An antibody Fv against a cytochrome c oxidase subunit 6B2-like protein

The surface this antibody covered was mostly helical, with exposed hydrophobic side chains lying beside a pair of lysines. It belonged to a cytochrome c oxidase subunit 6B2-like protein from Syrphini hoverflies. All the structures and binding effects we will look at came from computation, and none was measured.

The target sequence: MPKKKEPVEIKLGSVPKDPRFPSQNQTRYCYESYCDYFRCMKKLEVGQDQESCNYFKKAFTVMCPNDWISKWNDQREAGTFPGRI

The starting Fv: VH: QVQLVQSGAEVKETGESLNISCKVSGNSSIYVLYSWVRQMPGNGLEWMGRIVYLYLYTNYRPSFQGHVTISADKSTSTAYLQWRSLKASDTAMYYCARQDLGPTKDSPFVDGFDIWGQGTMVTVSS VL: EIVMTQSPLTLPVTPGAPASISCRSSQSLLDDDGNNQLDWYLQKPGQSPQLLIYLGSKRFSGVPDRFSGSGSGTDFTLKISRVEAEDVGVYYCMQDLKDIDFGQGTRLEIK

Numbering runs sequentially along each chain and follows no antibody scheme. At the start, heavy-chain loops covered target Y29, Y55, V62 and M63, while aspartates from both chains paired with target K57 and K58.

Trial 1 made the heavy-chain mutation Y31A, removing a ring that lay against target P2 and Y55. Predicted binding was weaker. The alanine still touched target Y55, but the pose shifted and packing against target P2 disappeared, probably because a methyl group covers so much less surface.

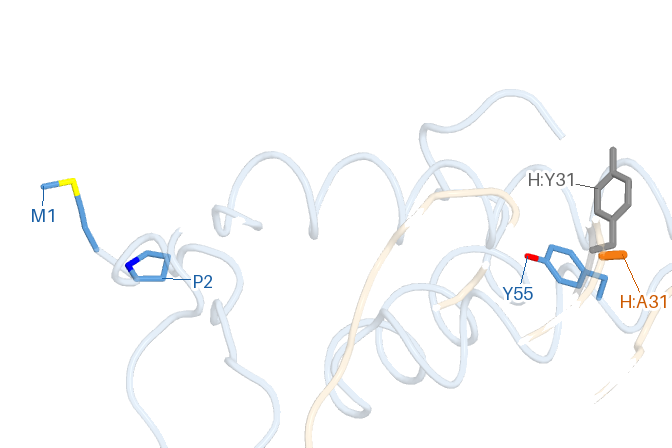
Heavy-chain Y31A near target P2 and Y55, with the old side chain in gray, the new in orange and target residues in blue. Throughout, dashed lines are the polar contacts of just the one model drawn; some don't hold up in repeat predictions, and the text doesn't count them.

Trial 2 combined heavy-chain V52A, Y57W and L101M. The valine had touched target V62, the tyrosine target Q26, V62 and M63, and the leucine target Y55 and K58. Predicted binding hardly changed, so the starting design remained the running best. Tryptophan settled against target Y29, C30 and M63, methionine added target N54, and alanine made only glancing contact. Gains and losses may have cancelled.

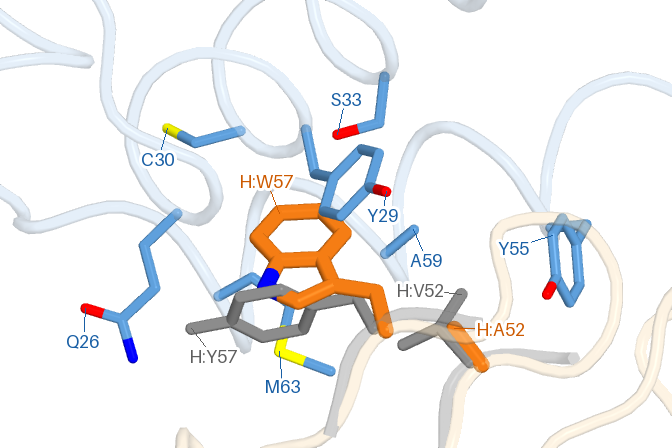
Heavy-chain Y57W and V52A with target Q26, Y29, C30 and M63.

In trial 3, heavy-chain L54Y and Y55K came with light-chain K98N. The leucine had rested on target Y55, and the tyrosine on target Y29 and M63. The lysine had hydrogen-bonded to target N66 and the backbone of target T61 and C64. Predicted binding became much weaker, and no reliable pose emerged. Putting a charge against hydrophobic surface and shortening the lysine were both plausible costs.

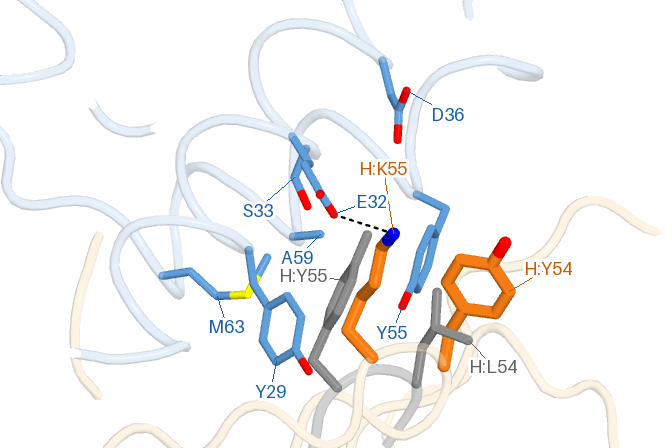
Heavy-chain Y55K and L54Y near target Y29, Y55 and M63.

Trial 4 tried heavy-chain L33Y, Y55D and F109K, at positions that touched, respectively, target K58, target Y29 and M63, and target E51 and N54. The result was far weaker predicted binding, with the Fv's placement uncertain. An aspartate would be a poor partner for target Y29 and M63, though any of these mutations could have contributed.

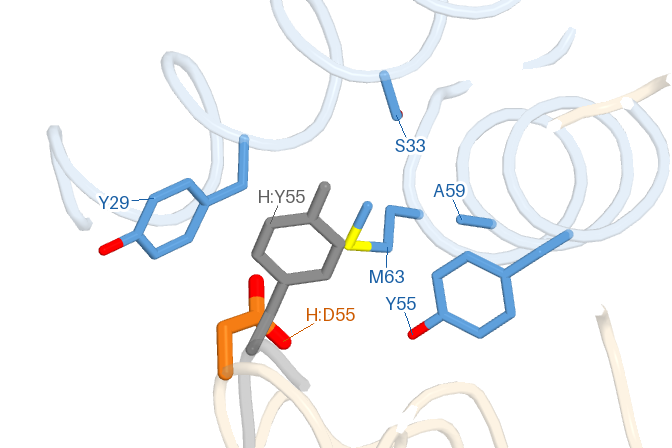
Heavy-chain Y55D beside target Y29 and M63.

Trial 5 brought together heavy-chain Y31F and L101I with light-chain L97F. The tyrosine had contacted target P2 and Y55, heavy-chain L101 target Y55 and K58, and light-chain L97 had just brushed target T61. Predicted binding weakened. Most contacts survived, but those to target P2 went, as in trial 1. That loss may have mattered, or isoleucine's branching near the backbone may have fitted less well.

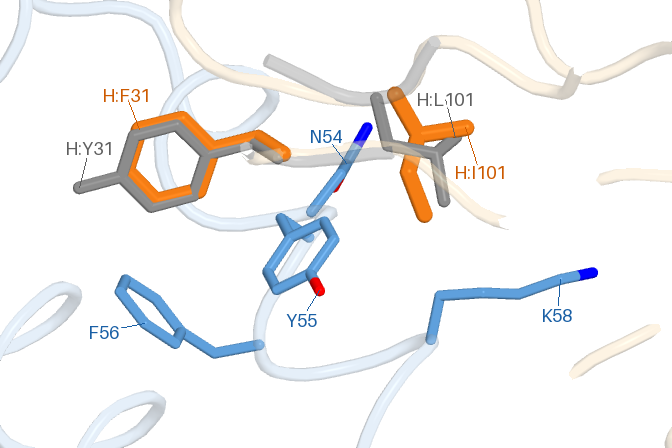
Heavy-chain Y31F and L101I with target Y55 and K58.

For trial 6, the mutations were heavy-chain Y31N, L33P and Y55V. The old residues had covered, in turn, target P2 and Y55, target K58, and target Y29 and M63. Predicted binding was much weaker, and the complex could not be modelled with confidence. Two rings had given way to smaller groups, and proline may also have distorted its loop.

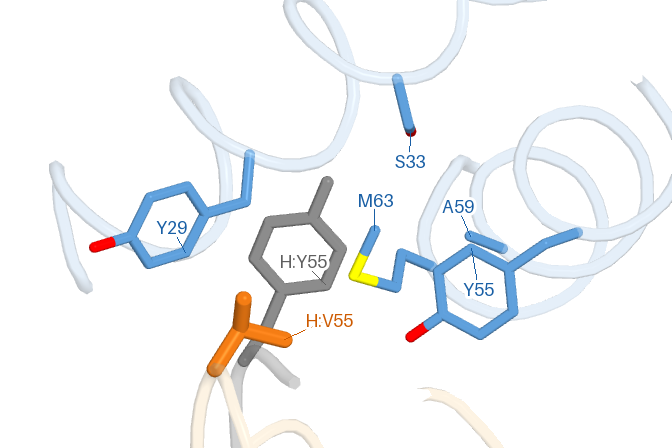
Heavy-chain Y55V near target Y29 and M63.

Trial 7 changed heavy-chain CDR-H2 with R50Y, Y57I and N59H. The arginine had sat near the like charge of target K58, the tyrosine against target Q26, V62 and M63, and the asparagine against target V62. This variant showed far weaker predicted binding and no dependable pose. Any relief of charge repulsion was apparently outweighed, perhaps by losing the ring at heavy-chain position 57.

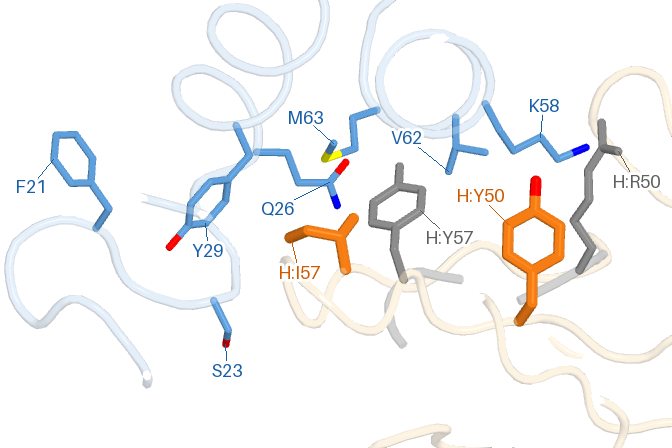
Heavy-chain Y57I and R50Y with target Q26, K58, V62 and M63.

Trial 8 joined heavy-chain Y57F and F109L to light-chain N35K. The tyrosine had lain on target Q26, V62 and M63, and the phenylalanine on target E51 and N54, while the asparagine had no lasting contact. Predicted binding was stronger, and this became the running best. Both heavy-chain replacements kept their partners, including a backbone hydrogen bond from position 109 to target E51, which the new lysine grazed. Shedding a hydroxyl beside hydrophobic residues may have helped, as may a positive charge near the glutamate. The pose also shifted, giving up heavy-chain P103's contact with target P2 and heavy-chain D111's salt bridge to target K58, so neither seemed essential.

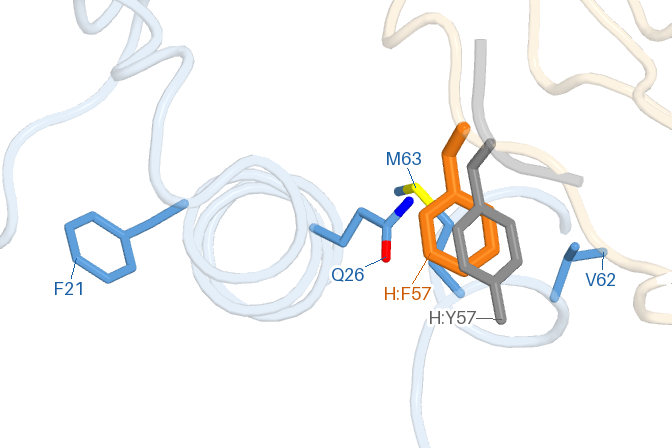
Heavy-chain Y57F with target F21, Q26, V62 and M63.

On that new background, trial 9 made heavy-chain Y31L and L101V with light-chain K98S. Both heavy-chain residues had touched target Y55, the leucine also target K58, and the lysine had bonded to target T61, C64 and N66. Predicted binding turned much weaker, leaving no trustworthy pose. Serine was probably too short to span the lysine's partners, and the other mutations also removed bulk.

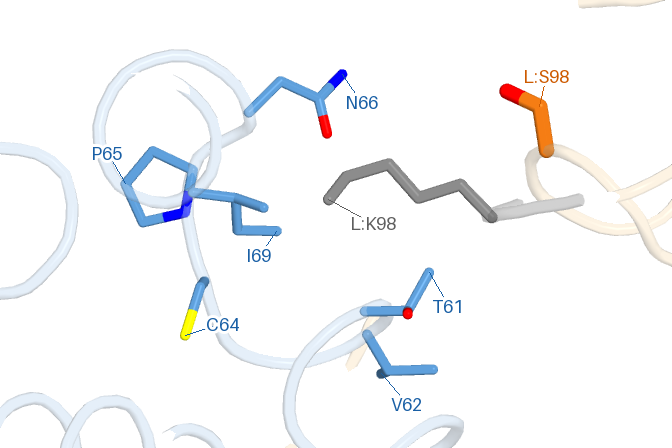
Light-chain K98S near target T61, C64 and N66.

Trial 10 consisted of heavy-chain Y53S and T104S plus light-chain K98H. The tyrosine had only skimmed target Y55, the threonine had no regular partner, and the lysine held target T61, C64 and N66. Weaker predicted binding followed. In a shifted pose, histidine kept the bond to the target T61 backbone but lost target C64 and N66. That made the lysine's long reach the likeliest missing ingredient.

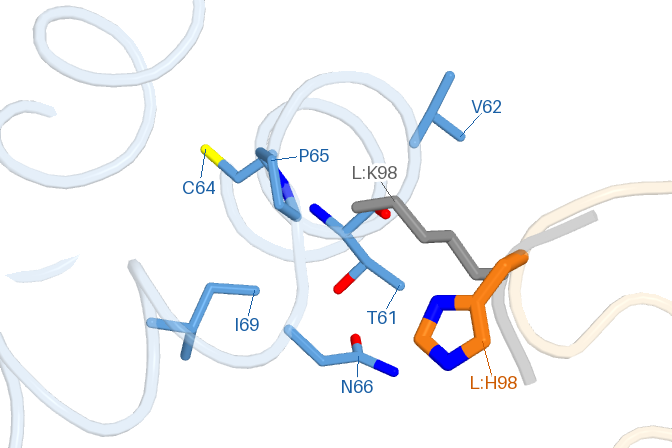
Light-chain K98H near target T61, C64 and N66.

Trial 11 introduced heavy-chain S28I, L33F and Q99L. Of the old residues, only the leucine had steady contacts, with target Y55 and K58. Predicted binding strengthened, and all three mutations entered the running best. The phenylalanine kept those partners and extended to target A59 and V62, while the other two new residues made no steady contact. The pose moved, and heavy-chain D111 regained its salt bridge to target K58 and bonded to target N54. Fuller coverage of the helix by the ring was a reasonable explanation, though this trial did not isolate it.

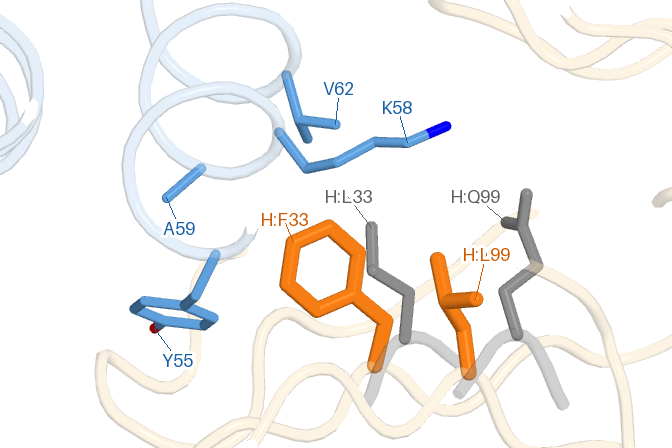
Heavy-chain L33F and Q99L with target Y55, K58, A59 and V62.

Trial 12 tested heavy-chain L101D and P103S with light-chain D33N. The leucine had lain against target Y55 and K58, and the proline against target K4. The aspartate had a salt bridge to target K57 and a hydrogen bond to target Y37. Predicted binding came out far weaker. The pose changed, and heavy-chain D101 bonded to the target Y55 backbone but left target K58. The serine and asparagine hardly reached the target. Losing both hydrophobic packing and a charge pair probably outweighed the new bond.

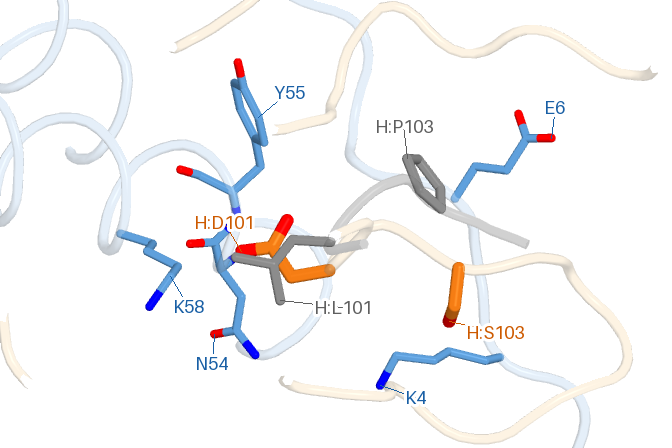
Heavy-chain L101D and P103S near target K4, E6, Y55 and K58.

Trial 13 was heavy-chain F113L alone, at a position with no steady target contact. Predicted binding stayed about level, and the mutation was not kept. The leucine also stayed clear of the target. Elsewhere, backbone hydrogen bonds to target Y55 appeared while heavy-chain D111 let go of target N54 and K58, apparently an even trade.

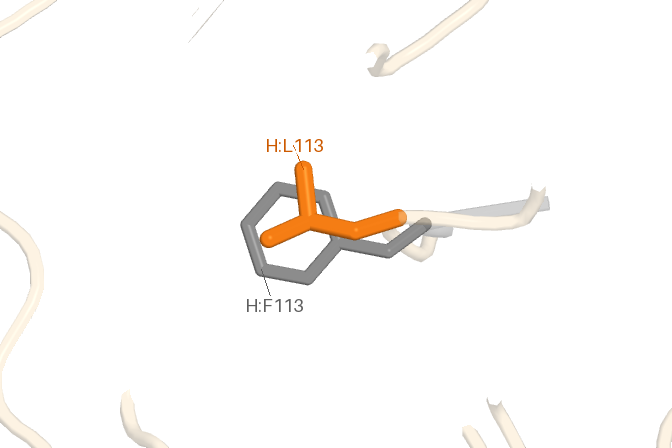
Heavy-chain F113L, with no target residue close enough to draw.

Trial 14 was heavy-chain Y34F, again at a position without a steady target partner. This gave stronger predicted binding and a new running best. The phenylalanine made no lasting contact either, but heavy-chain L99 now lay against target K58, while heavy-chain D111 lost its bonds to target N54 and K58. The contacts did not clearly explain the gain, which may have come from packing within the Fv.

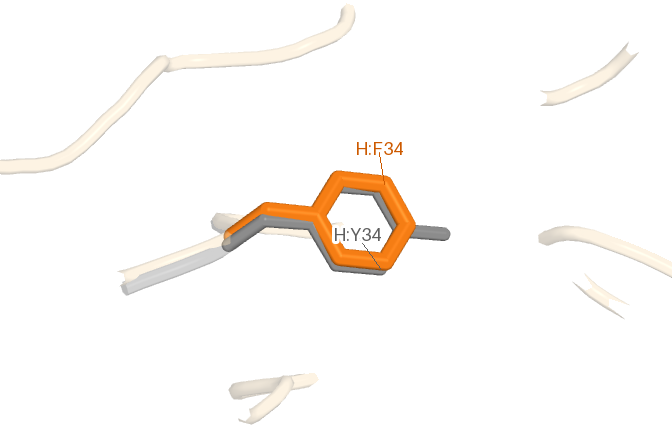
Heavy-chain Y34F, with no target residue near enough to show.

In trial 15, heavy-chain F33G removed the ring that covered target Y55, K58 and A59. Predicted binding was much weaker, and no convincing pose was found. With just one mutation, the loss could be assigned to this position. Glycine presumably left a hole in the interface and may have loosened the loop.

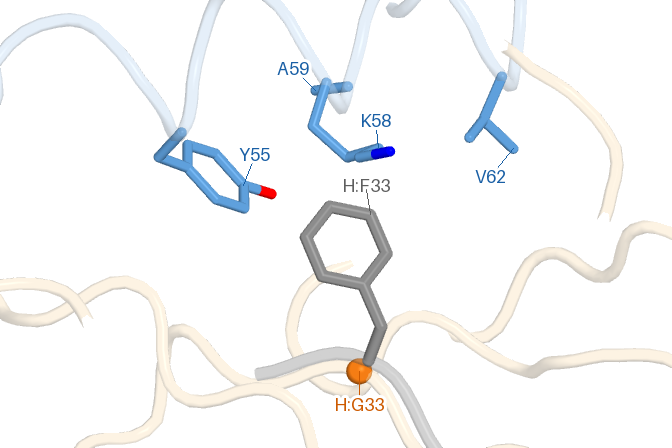
Heavy-chain F33G beside target Y55, K58, A59 and V62.

Trial 16 combined the heavy-chain reversions F33L and F57Y with light-chain K98Q. The first ring had covered target Y55, K58 and A59, the second target Q26, V62 and M63, and the lysine had bonded to target T61, C64 and N66. Together they made predicted binding far weaker. Leucine missed target A59, tyrosine exchanged target Q26 for F21, and glutamine held no steady contact. Losing the lysine's hydrogen bonds probably compounded the reduced packing.

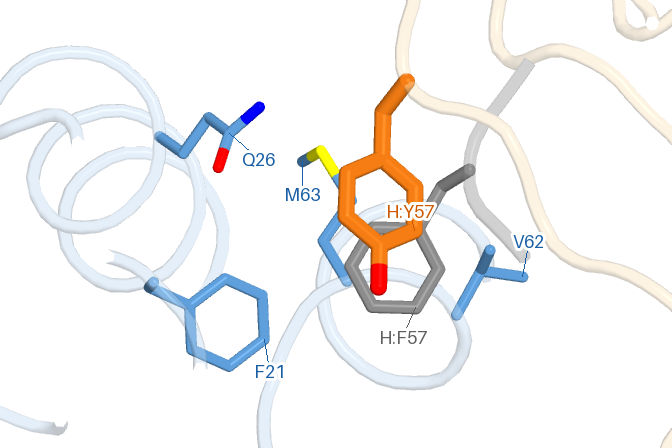
Heavy-chain F57Y with target F21, Q26, V62 and M63.

Trial 17 made heavy-chain R50G, V52S and L101V. The arginine had touched target V62 and sat near target K58, heavy-chain V52 had brushed target Y55, V62 and M63, and the leucine had covered target Y55 and K58. Much weaker predicted binding resulted. The serine and new valine both hydrogen-bonded to target Y55, but glycine made no steady contact, and hydrogen bonds elsewhere to target Y37, E51 and K58 vanished. As in trial 7, removing the arginine came with a loss, so its packing may have been worth its awkward charge.

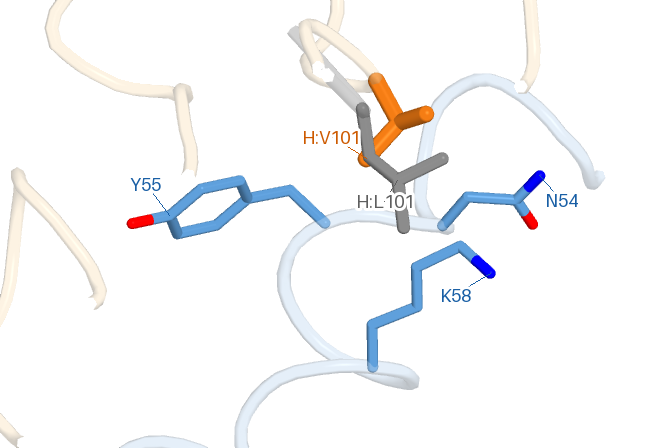
Heavy-chain L101V with target N54, Y55 and K58.

The best design overall was the one from trial 14, carrying heavy-chain S28I, L33F, Y34F, Y57F, Q99L and F109L, and light-chain N35K. Its predicted binding was far stronger than the start's, and its interface was modelled with confidence.

Its sequence: VH: QVQLVQSGAEVKETGESLNISCKVSGNISIYVFFSWVRQMPGNGLEWMGRIVYLYLFTNYRPSFQGHVTISADKSTSTAYLQWRSLKASDTAMYYCARLDLGPTKDSPLVDGFDIWGQGTMVTVSS VL: EIVMTQSPLTLPVTPGAPASISCRSSQSLLDDDGKNQLDWYLQKPGQSPQLLIYLGSKRFSGVPDRFSGSGSGTDFTLKISRVEAEDVGVYYCMQDLKDIDFGQGTRLEIK

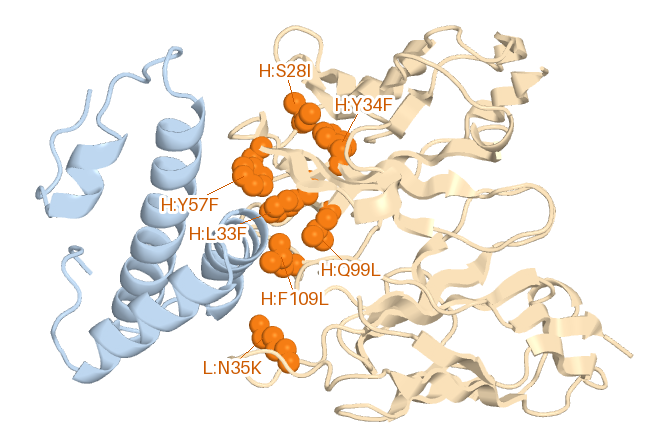
The whole final complex, with the target in pale blue, the binder in pale orange and side chains that differ from the start as orange spheres.

So what did this target want? The predictions favored broad hydrophobic coverage of target Y55, K58 and A59, supplied by heavy-chain F33 with Y31, L54, L99 and L101 alongside. They favored aromatic rings at heavy-chain positions 55 and 57, over target Y29, V62 and M63, and accepted leucine at heavy-chain 109, whose backbone bonded to target E51. From the light chain, they favored aspartates at 33 and 96 facing target K57 and K58, and a long lysine at 98 reaching target T61, C64 and N66.

The predictions argued against shrinking heavy-chain F33 or Y31, the two cautions backed by single mutations. Less directly, since other mutations came along, they disfavored charged or small residues at heavy-chain 55, valine, isoleucine or aspartate at heavy-chain 101, and replacing heavy-chain R50 or light-chain K98.